Minibinder design against a DUF86 domain-containing protein

The target was a DUF86 domain-containing protein with the sequence: MGLKIEPEFIERKYPNAYRIIGEDVKALSDLQDRFLKISEQIKDGKFPSFTELGHDAFQMGYKLGTIGESLWIAHRKKAITHSDLGDLVFIHFDVDKVLPMLDKVGEELNNMLIEKLAKNVGKEKARAILGW

Starting binder: HFLTDEQIVEIIMIQEGLSEEEAKEKLKKLQKENEKFKEIFRKKFGKKNSKYTEKVLERFAEIQIKMKLN

Backbone model:
Amino acid sequence: MGLKIEPEFIERKYPNAYRIIGEDVKALSDLQDRFLKISEQIKDGKFPSFTELGHDAFQMGYKLGTIGESLWIAHRKKAITHSDLGDLVFIHFDVDKVLPMLDKVGEELNNMLIEKLAKNVGKEKARAILGW
Amino acid sequence: HFLTDEQIVEIIMIQEGLSEEEAKEKLKKLQKENEKFKEIFRKKFGKKNSKYTEKVLERFAEIQIKMKLN
Repeated sequence: MGLKIEPEFIERKYPNAYRIIGEDVKALSDLQDRFLKISEQIKDGKFPSFTELGHDAFQMGYKLGTIGESLWIAHRKKAITHSDLGDLVFIHFDVDKVLPMLDKVGEELNNMLIEKLAKNVGKEKARAILGW
Repeated sequence: HFLTDEQIVEIIMIQEGLSEEEAKEKLKKLQKENEKFKEIFRKKFGKKNSKYTEKVLERFAEIQIKMKLN
């Protein structure tokens, strides 16, 4: 389960950082919302746009990197505390904690794949092939 | 949940009625297409922040294969 970014929480708890990264934080939160919406659409049998999903995935990585770089620069300039830097870089904007929202899209595609494969070999074997 | 190359090859064999060798060749073509796609995005957005971008693109590459298998 990934961490859903909440811009208002980041603004309240880390106001000095938010003045620097706030637009990127909002953009990242919006990307997470898009991945969650796409995951729900896949549950309803709707296939996502490959090009749009690729662009959104790339933007997520780019925004995370930009946020991290901005925070390290801000800390070096003493605009944020070491404690705030640690919280933001390693808890809130850690790629391994944010990236699972994209993984939800992959999980729903796996569910579709199980159903398709099961038509050929049955549910039990389909799950065994996929490691479930 | 990541799929191994071996799992993907088995899926291709079953869904398309291909031999193991034919399915492996198809997987190599899909992987090559993924690398071409990643290069397009790397050029468009530059190489700054590449470490985070590479992690995301690797996750997307697996999603891309799952989309093509469906």

All structures and binding outcomes described here were computed predictions, not measurements.

Round 1. With Ile11→Tyr/Phe45→Tyr in the binder, predicted affinity rose. In the first helix, Ile11 had touched target Leu113, whereas the larger tyrosine also covered Leu117 and Leu130, a nonpolar patch suited to a broad ring. In the second helix, Tyr45 stayed against target Phe58 but lost the phenylalanine's contact with His55. This round alone could not separate the replacements, and both entered the baseline, the best design so far.

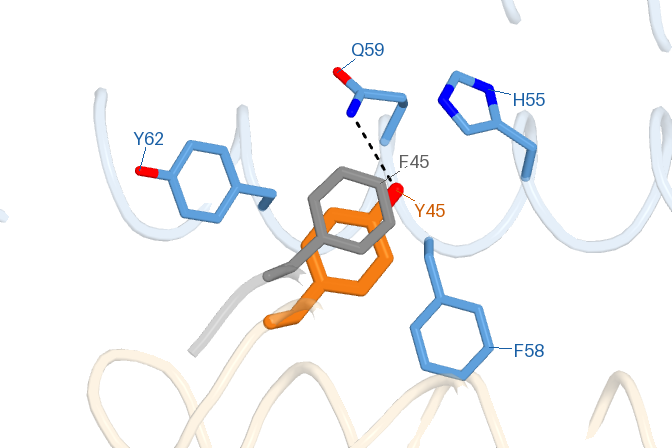
Binder Phe45→Tyr, with the old side chain in gray, the new one in orange, and target His55, Phe58, Gln59 and Tyr62 in blue. Each close-up shows one of several predicted models, with close polar atoms joined by dashes; the discussion ignores those that don't recur across predictions.

Round 2. Gln64→Leu/Met67→Ile left the modelled interaction about as strong as before. Both third-helix positions kept their partners: target Phe50 for position 64, and target Pro48, Phe50 and Leu109 for position 67. The branched nonpolar side chains reached nothing new, and the baseline stood.

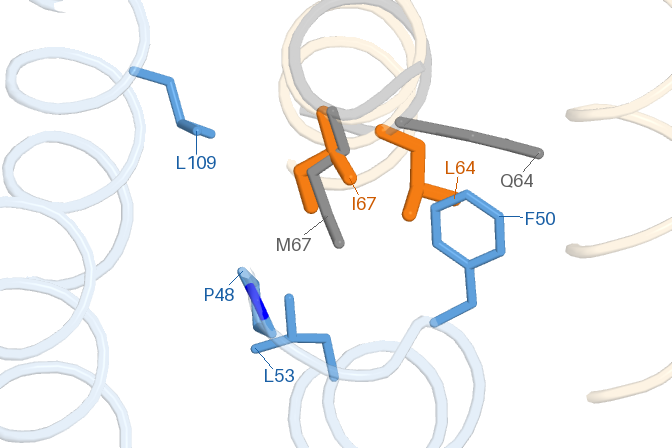
Binder Gln64→Leu/Met67→Ile beside target Pro48, Phe50, Leu53 and Leu109.

Round 3. Ile14→Val/Gln15→Ala was predicted to destabilize the complex. Valine kept isoleucine's contact with target Leu117 but no longer reached Val121. Gln15 had rested against target Leu117 and hydrogen-bonded to Asn120 and the Lys116 backbone, while alanine only grazed that surface. Either shortening could have loosened the first helix, and neither was kept.

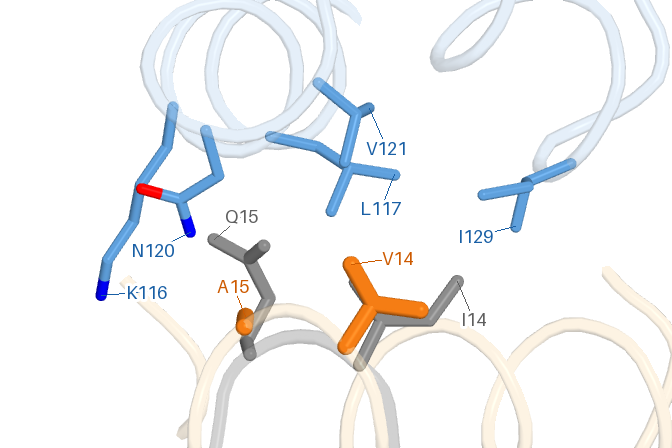
Binder Ile14→Val/Gln15→Ala with target Lys116, Leu117, Asn120 and Val121.

Round 4. After Arg59→Lys/Leu69→Met, the modelled interaction got weaker. In the third helix, lysine preserved arginine's salt bridge to target Asp103 and its contact with Leu99, and added Leu102. Met69 settled against target Leu113, which leucine had only brushed. These local changes did not explain the decline, although binder Leu3 lost target Asn110 and binder Asn70 lost its hydrogen bond to the target Leu109 backbone. The pair was dropped.

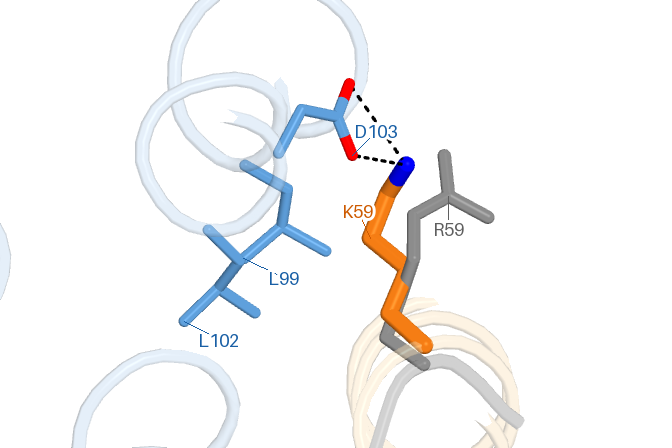
Binder Arg59→Lys near target Leu99, Leu102 and Asp103.

Round 5. Lys44→Arg made no appreciable difference to predicted affinity. This second-helix position kept its positive charge and had no lasting contact with the target in either form. Lys44 stayed.

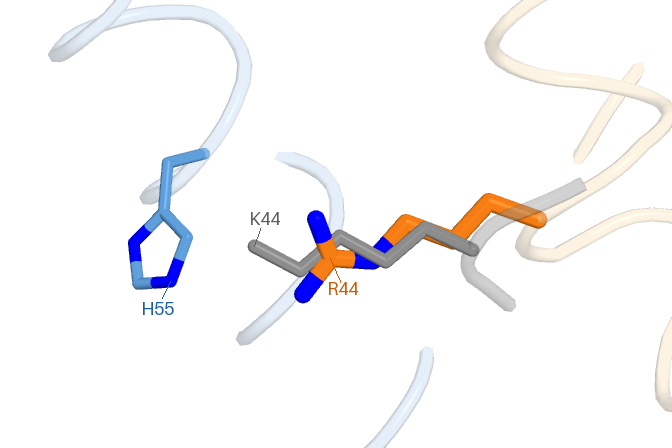
Binder Lys44→Arg shown with target His55.

Round 6. With Arg59→Tyr/Leu69→Ile, the design was about as likely to bind, by the model. Tyr59 gave up the salt bridge and lay against target Leu99, Pro100, Leu102 and Asp103, while Ile69 made firmer contact with target Leu113. Broader packing may have offset the lost charge pair, so the bridge did not appear indispensable. The baseline was unchanged.

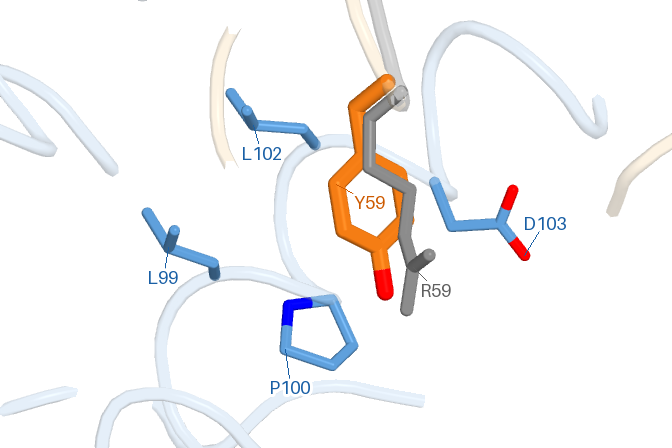
Binder Arg59→Tyr beside target Leu99, Pro100, Leu102 and Asp103.

Round 7. Predicted affinity held roughly level after Lys48→Pro. Late in the second helix, the lysine had formed a salt bridge with target Glu69, whereas proline found no regular partner. Salt bridges exposed to water often contribute little, which may have been the case here. Proline was not adopted.

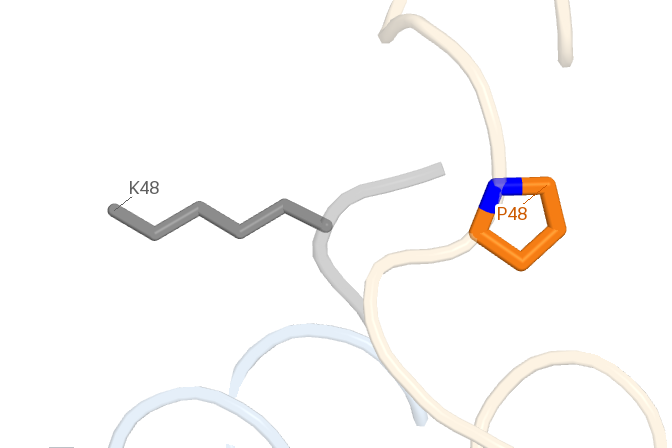
Binder Lys48→Pro, with the old binder overlaid on the new pose and no target residue near enough to draw.

Round 8. Gln15→Trp/Met67→Glu made the design less likely to bind, by the model. Trp15 leaned on target Lys116 and Asn120 without glutamine's hydrogen bonds. Glu67 lost target Pro48 and placed a carboxylate beside the nonpolar Phe50 and Leu109, where shedding water would be costly. Either replacement could have been responsible, and both were discarded.

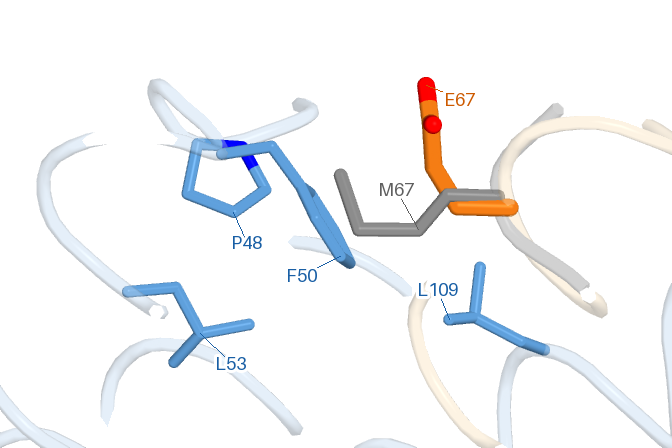
Binder Met67→Glu among target Pro48, Phe50, Leu53 and Leu109.

Round 9. Tyr45→Phe, a return to the starting residue, left predicted affinity about the same. The ring remained against target Phe58 and regained His55. Because undoing this half of round 1 had so little effect, that earlier gain probably came mainly from binder Tyr11. The baseline retained Tyr45.

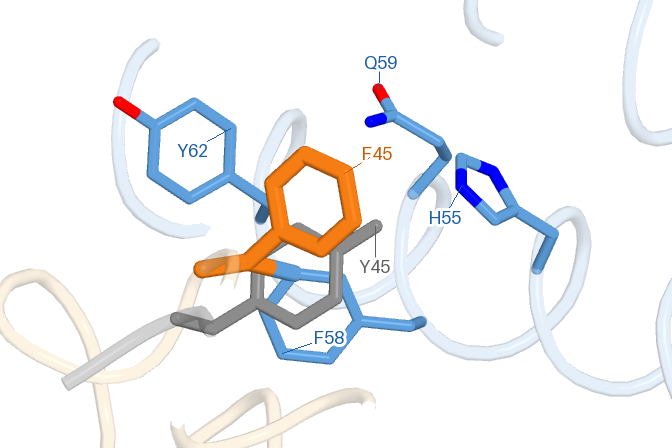
Binder Tyr45→Phe with target His55, Phe58, Gln59 and Tyr62.

Round 10. Ile63→Tyr was predicted neither to stabilize nor to destabilize the complex appreciably. From the third helix, isoleucine had touched target Leu102 and Gly106. Tyrosine added Val105 and Leu109 and hydrogen-bonded to the target backbone at Leu102 and Asp103. However, binder His1 and Asn70 lost hydrogen bonds to the target, possibly cancelling the benefit. Ile63 remained.

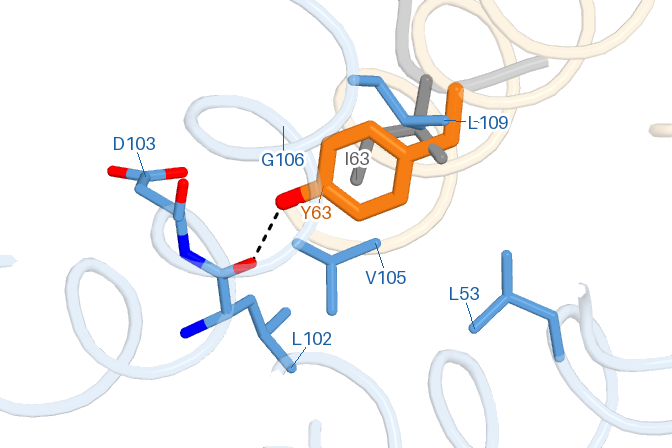
Binder Ile63→Tyr among target Leu102, Asp103, Val105, Gly106 and Leu109.

Round 11. Following Ile65→Met/Lys68→Arg, the modelled interaction got stronger. Neither original third-helix residue had engaged the target consistently, and Met65 did not either, but Arg68 reached target Phe50. Arginine's flat guanidinium group can lie favorably against an aromatic ring. Binder Arg59 and Leu69 also gained contacts with target Pro100 and Leu113, respectively, so the effect may have been partly indirect. Both replacements joined the baseline, their separate contributions unresolved.

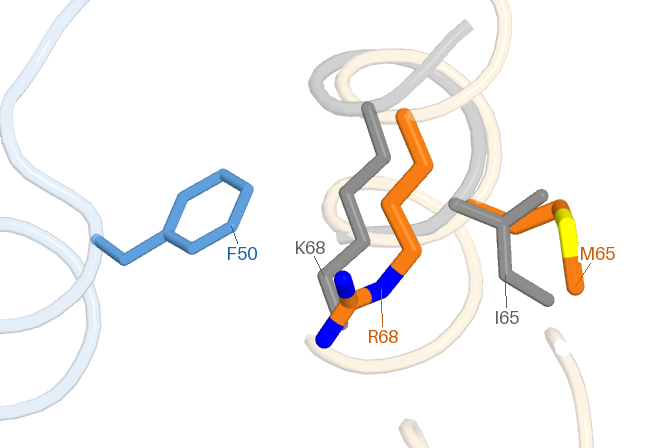
Binder Ile65→Met/Lys68→Arg shown with target Phe50.

Round 12. Phe60→Leu was predicted to stabilize the complex. In the middle of the third helix, phenylalanine had met target Phe50, Leu53 and Gly54; leucine kept Phe50 and Gly54. Binder Lys55 newly reached target Leu99, and binder Ile63 reached target Leu109, although some other contacts lapsed. The smaller, more flexible side chain may have let the helix seat better. Leu60 was carried forward.

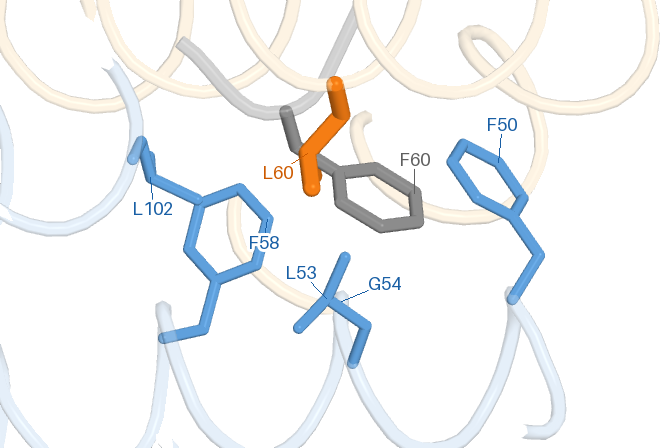
Binder Phe60→Leu beside target Phe50, Leu53, Gly54 and Phe58.

Round 13. With Asn49→Thr, the design became more likely to bind, by the model. In the baseline, this asparagine near the end of the second helix had no persistent target partner. Threonine nestled against target Phe58, Gly61 and Tyr62, its methyl group plausibly suiting the space that glycine leaves between the rings. Binder Phe41 also gained target Phe50, and binder Tyr52 gained target Leu64. Thr49 entered the baseline.

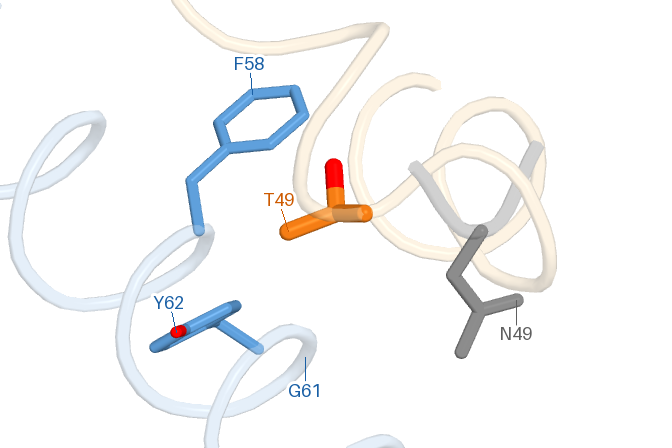
Binder Asn49→Thr with target Phe58, Gly61 and Tyr62, the old binder superimposed on the new pose.

Round 14. Lys66→Leu made predicted affinity fall sharply. Lysine had stretched from the third helix along target Gly106, Leu109, Asn110 and Leu113, while leucine reached only Gly106 and Leu109. The site seemed to favor a long chain with a polar tip, able to cover the leucines while remaining compatible with the asparagine. More distant target contacts of binder His1, Thr49 and Tyr52 were also lost. Lys66 was retained.

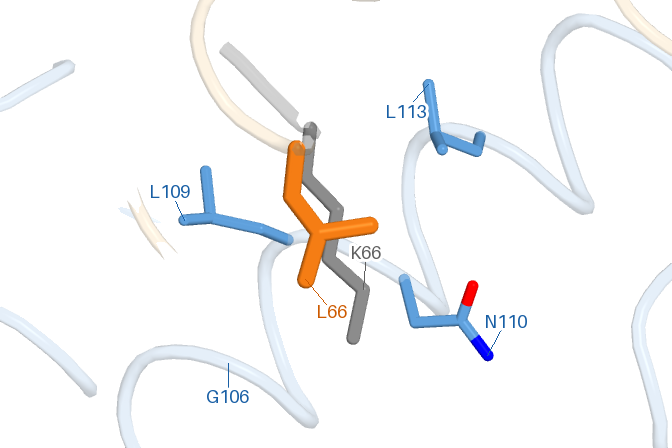
Binder Lys66→Leu alongside target Gly106, Leu109, Asn110 and Leu113.

Round 15. The modelled interaction got much weaker with Tyr11→Glu. Tyrosine had covered target Leu113, Leu117 and Leu130, which glutamate hardly reached. A shorter, charged side chain was probably a poor match for this leucine patch, in keeping with rounds 1 and 9. New contacts elsewhere did not compensate, and Tyr11 stayed.

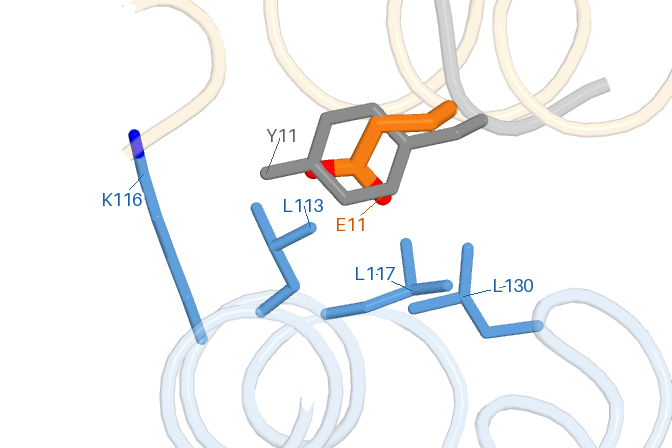
Binder Tyr11→Glu near target Leu113, Lys116, Leu117 and Leu130.

Round 16. Predicted affinity fell with Val56→Lys/Met67→Leu. Early in the third helix, valine had sat among target Ala57, Phe58 and Leu99; lysine kept Phe58 but exchanged the others for Val98. Leu67 kept target Pro48 and Leu109 and added Phe47 and Phe50. A charge in valine's nonpolar site was the likelier cause, though neither replacement was tested alone. The baseline stood.

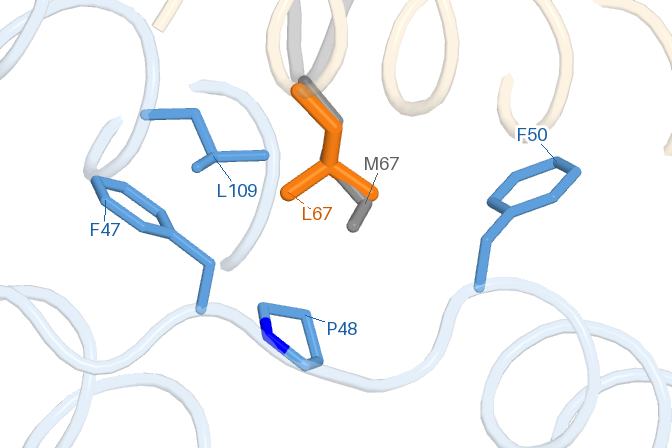
Binder Met67→Leu among target Phe47, Pro48, Phe50 and Leu109.

Round 17. Ile14→Pro was predicted to destabilize the complex severely. Isoleucine's contacts with target Leu117 and Val121 disappeared, and binder Leu3, Glu10 and Tyr11 lost target Leu130, Ile129 and Leu113, respectively. Proline lacks the amide hydrogen used in helical hydrogen bonding, so it probably distorted the first helix as well as removing nonpolar surface. It was rejected.

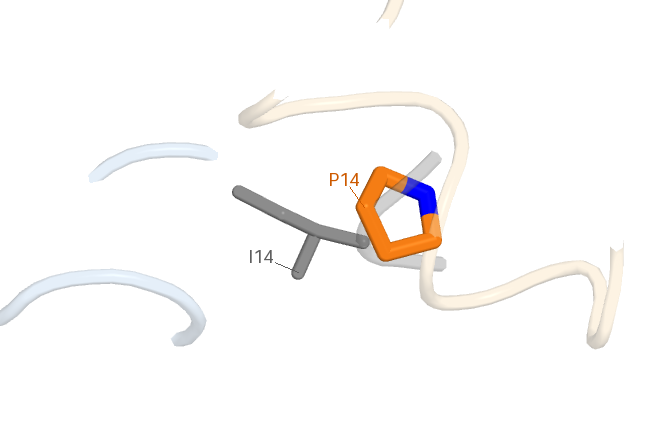
Binder Ile14→Pro, with the old binder aligned to the new pose and no target residue within drawing range.

Round 18. Asn70→Leu left the design less likely to bind, by the model. At the binder's C-terminus, leucine kept the contacts with target Phe47, Leu113 and Lys116 and added Met112, but could not reproduce asparagine's hydrogen bond to the target Leu109 backbone. That loss may have contributed, although the bond also vanished without a clear penalty in rounds 2, 6 and 10. Asn70 was kept.

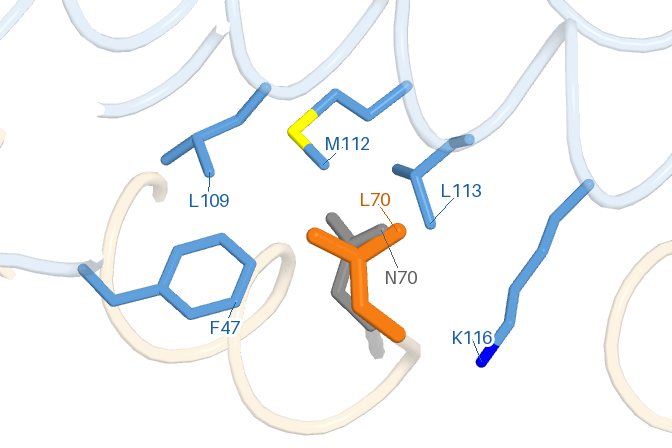
Binder Asn70→Leu with target Phe47, Leu109, Met112, Leu113 and Lys116.

The best design overall was the baseline set in round 13, carrying Ile11→Tyr/Phe45→Tyr/Asn49→Thr/Phe60→Leu/Ile65→Met/Lys68→Arg. Its predicted affinity was far above that of the starting binder, and its interface was modelled with confidence.

Final binder: HFLTDEQIVEYIMIQEGLSEEEAKEKLKKLQKENEKFKEIFRKKYGKKTSKYTEKVLERLAEIQMKMRLN

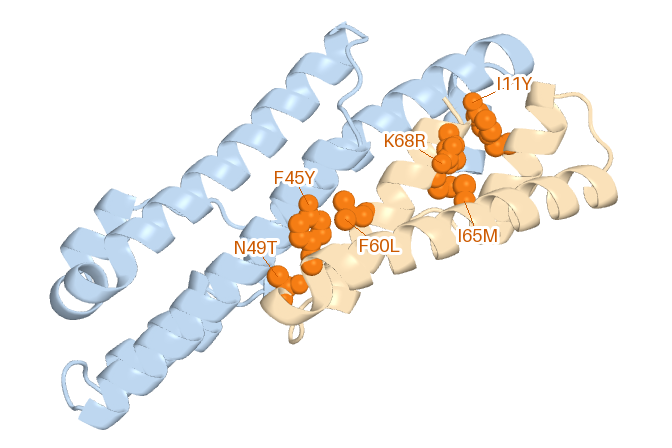
The whole final complex, with the target in pale blue, the binder in pale orange and side chains that differ from the start as orange spheres.

On the binder's first helix, the predictions favored a large aromatic residue at position 11 over target Leu113, Leu117 and Leu130, with isoleucine at 14 against target Leu117 and Val121. A hydrogen-bonding glutamine at 15 also looked useful, though it was only replaced in pairs. Around target Phe58, they favored compact side chains: threonine at binder position 49, leucine over phenylalanine at 60, and probably valine at 56. Either phenylalanine or tyrosine served at 45.

Toward the binder's C-terminus, the predictions preferred the long Lys66 and the polar Asn70 to leucine, both lying against target Leu109 and Leu113. Binder Met65 and Arg68 helped as a pair, although neither held a regular target contact in the final model. Positions 59 and 63 accepted tyrosine without benefit, so extra contacts alone did not raise predicted affinity. The results argued most strongly against proline at binder position 14, a negative charge facing the target's leucine patch, and trading Lys66 for a shorter nonpolar residue. More tentatively, they also disfavored charged side chains at binder positions 56 and 67.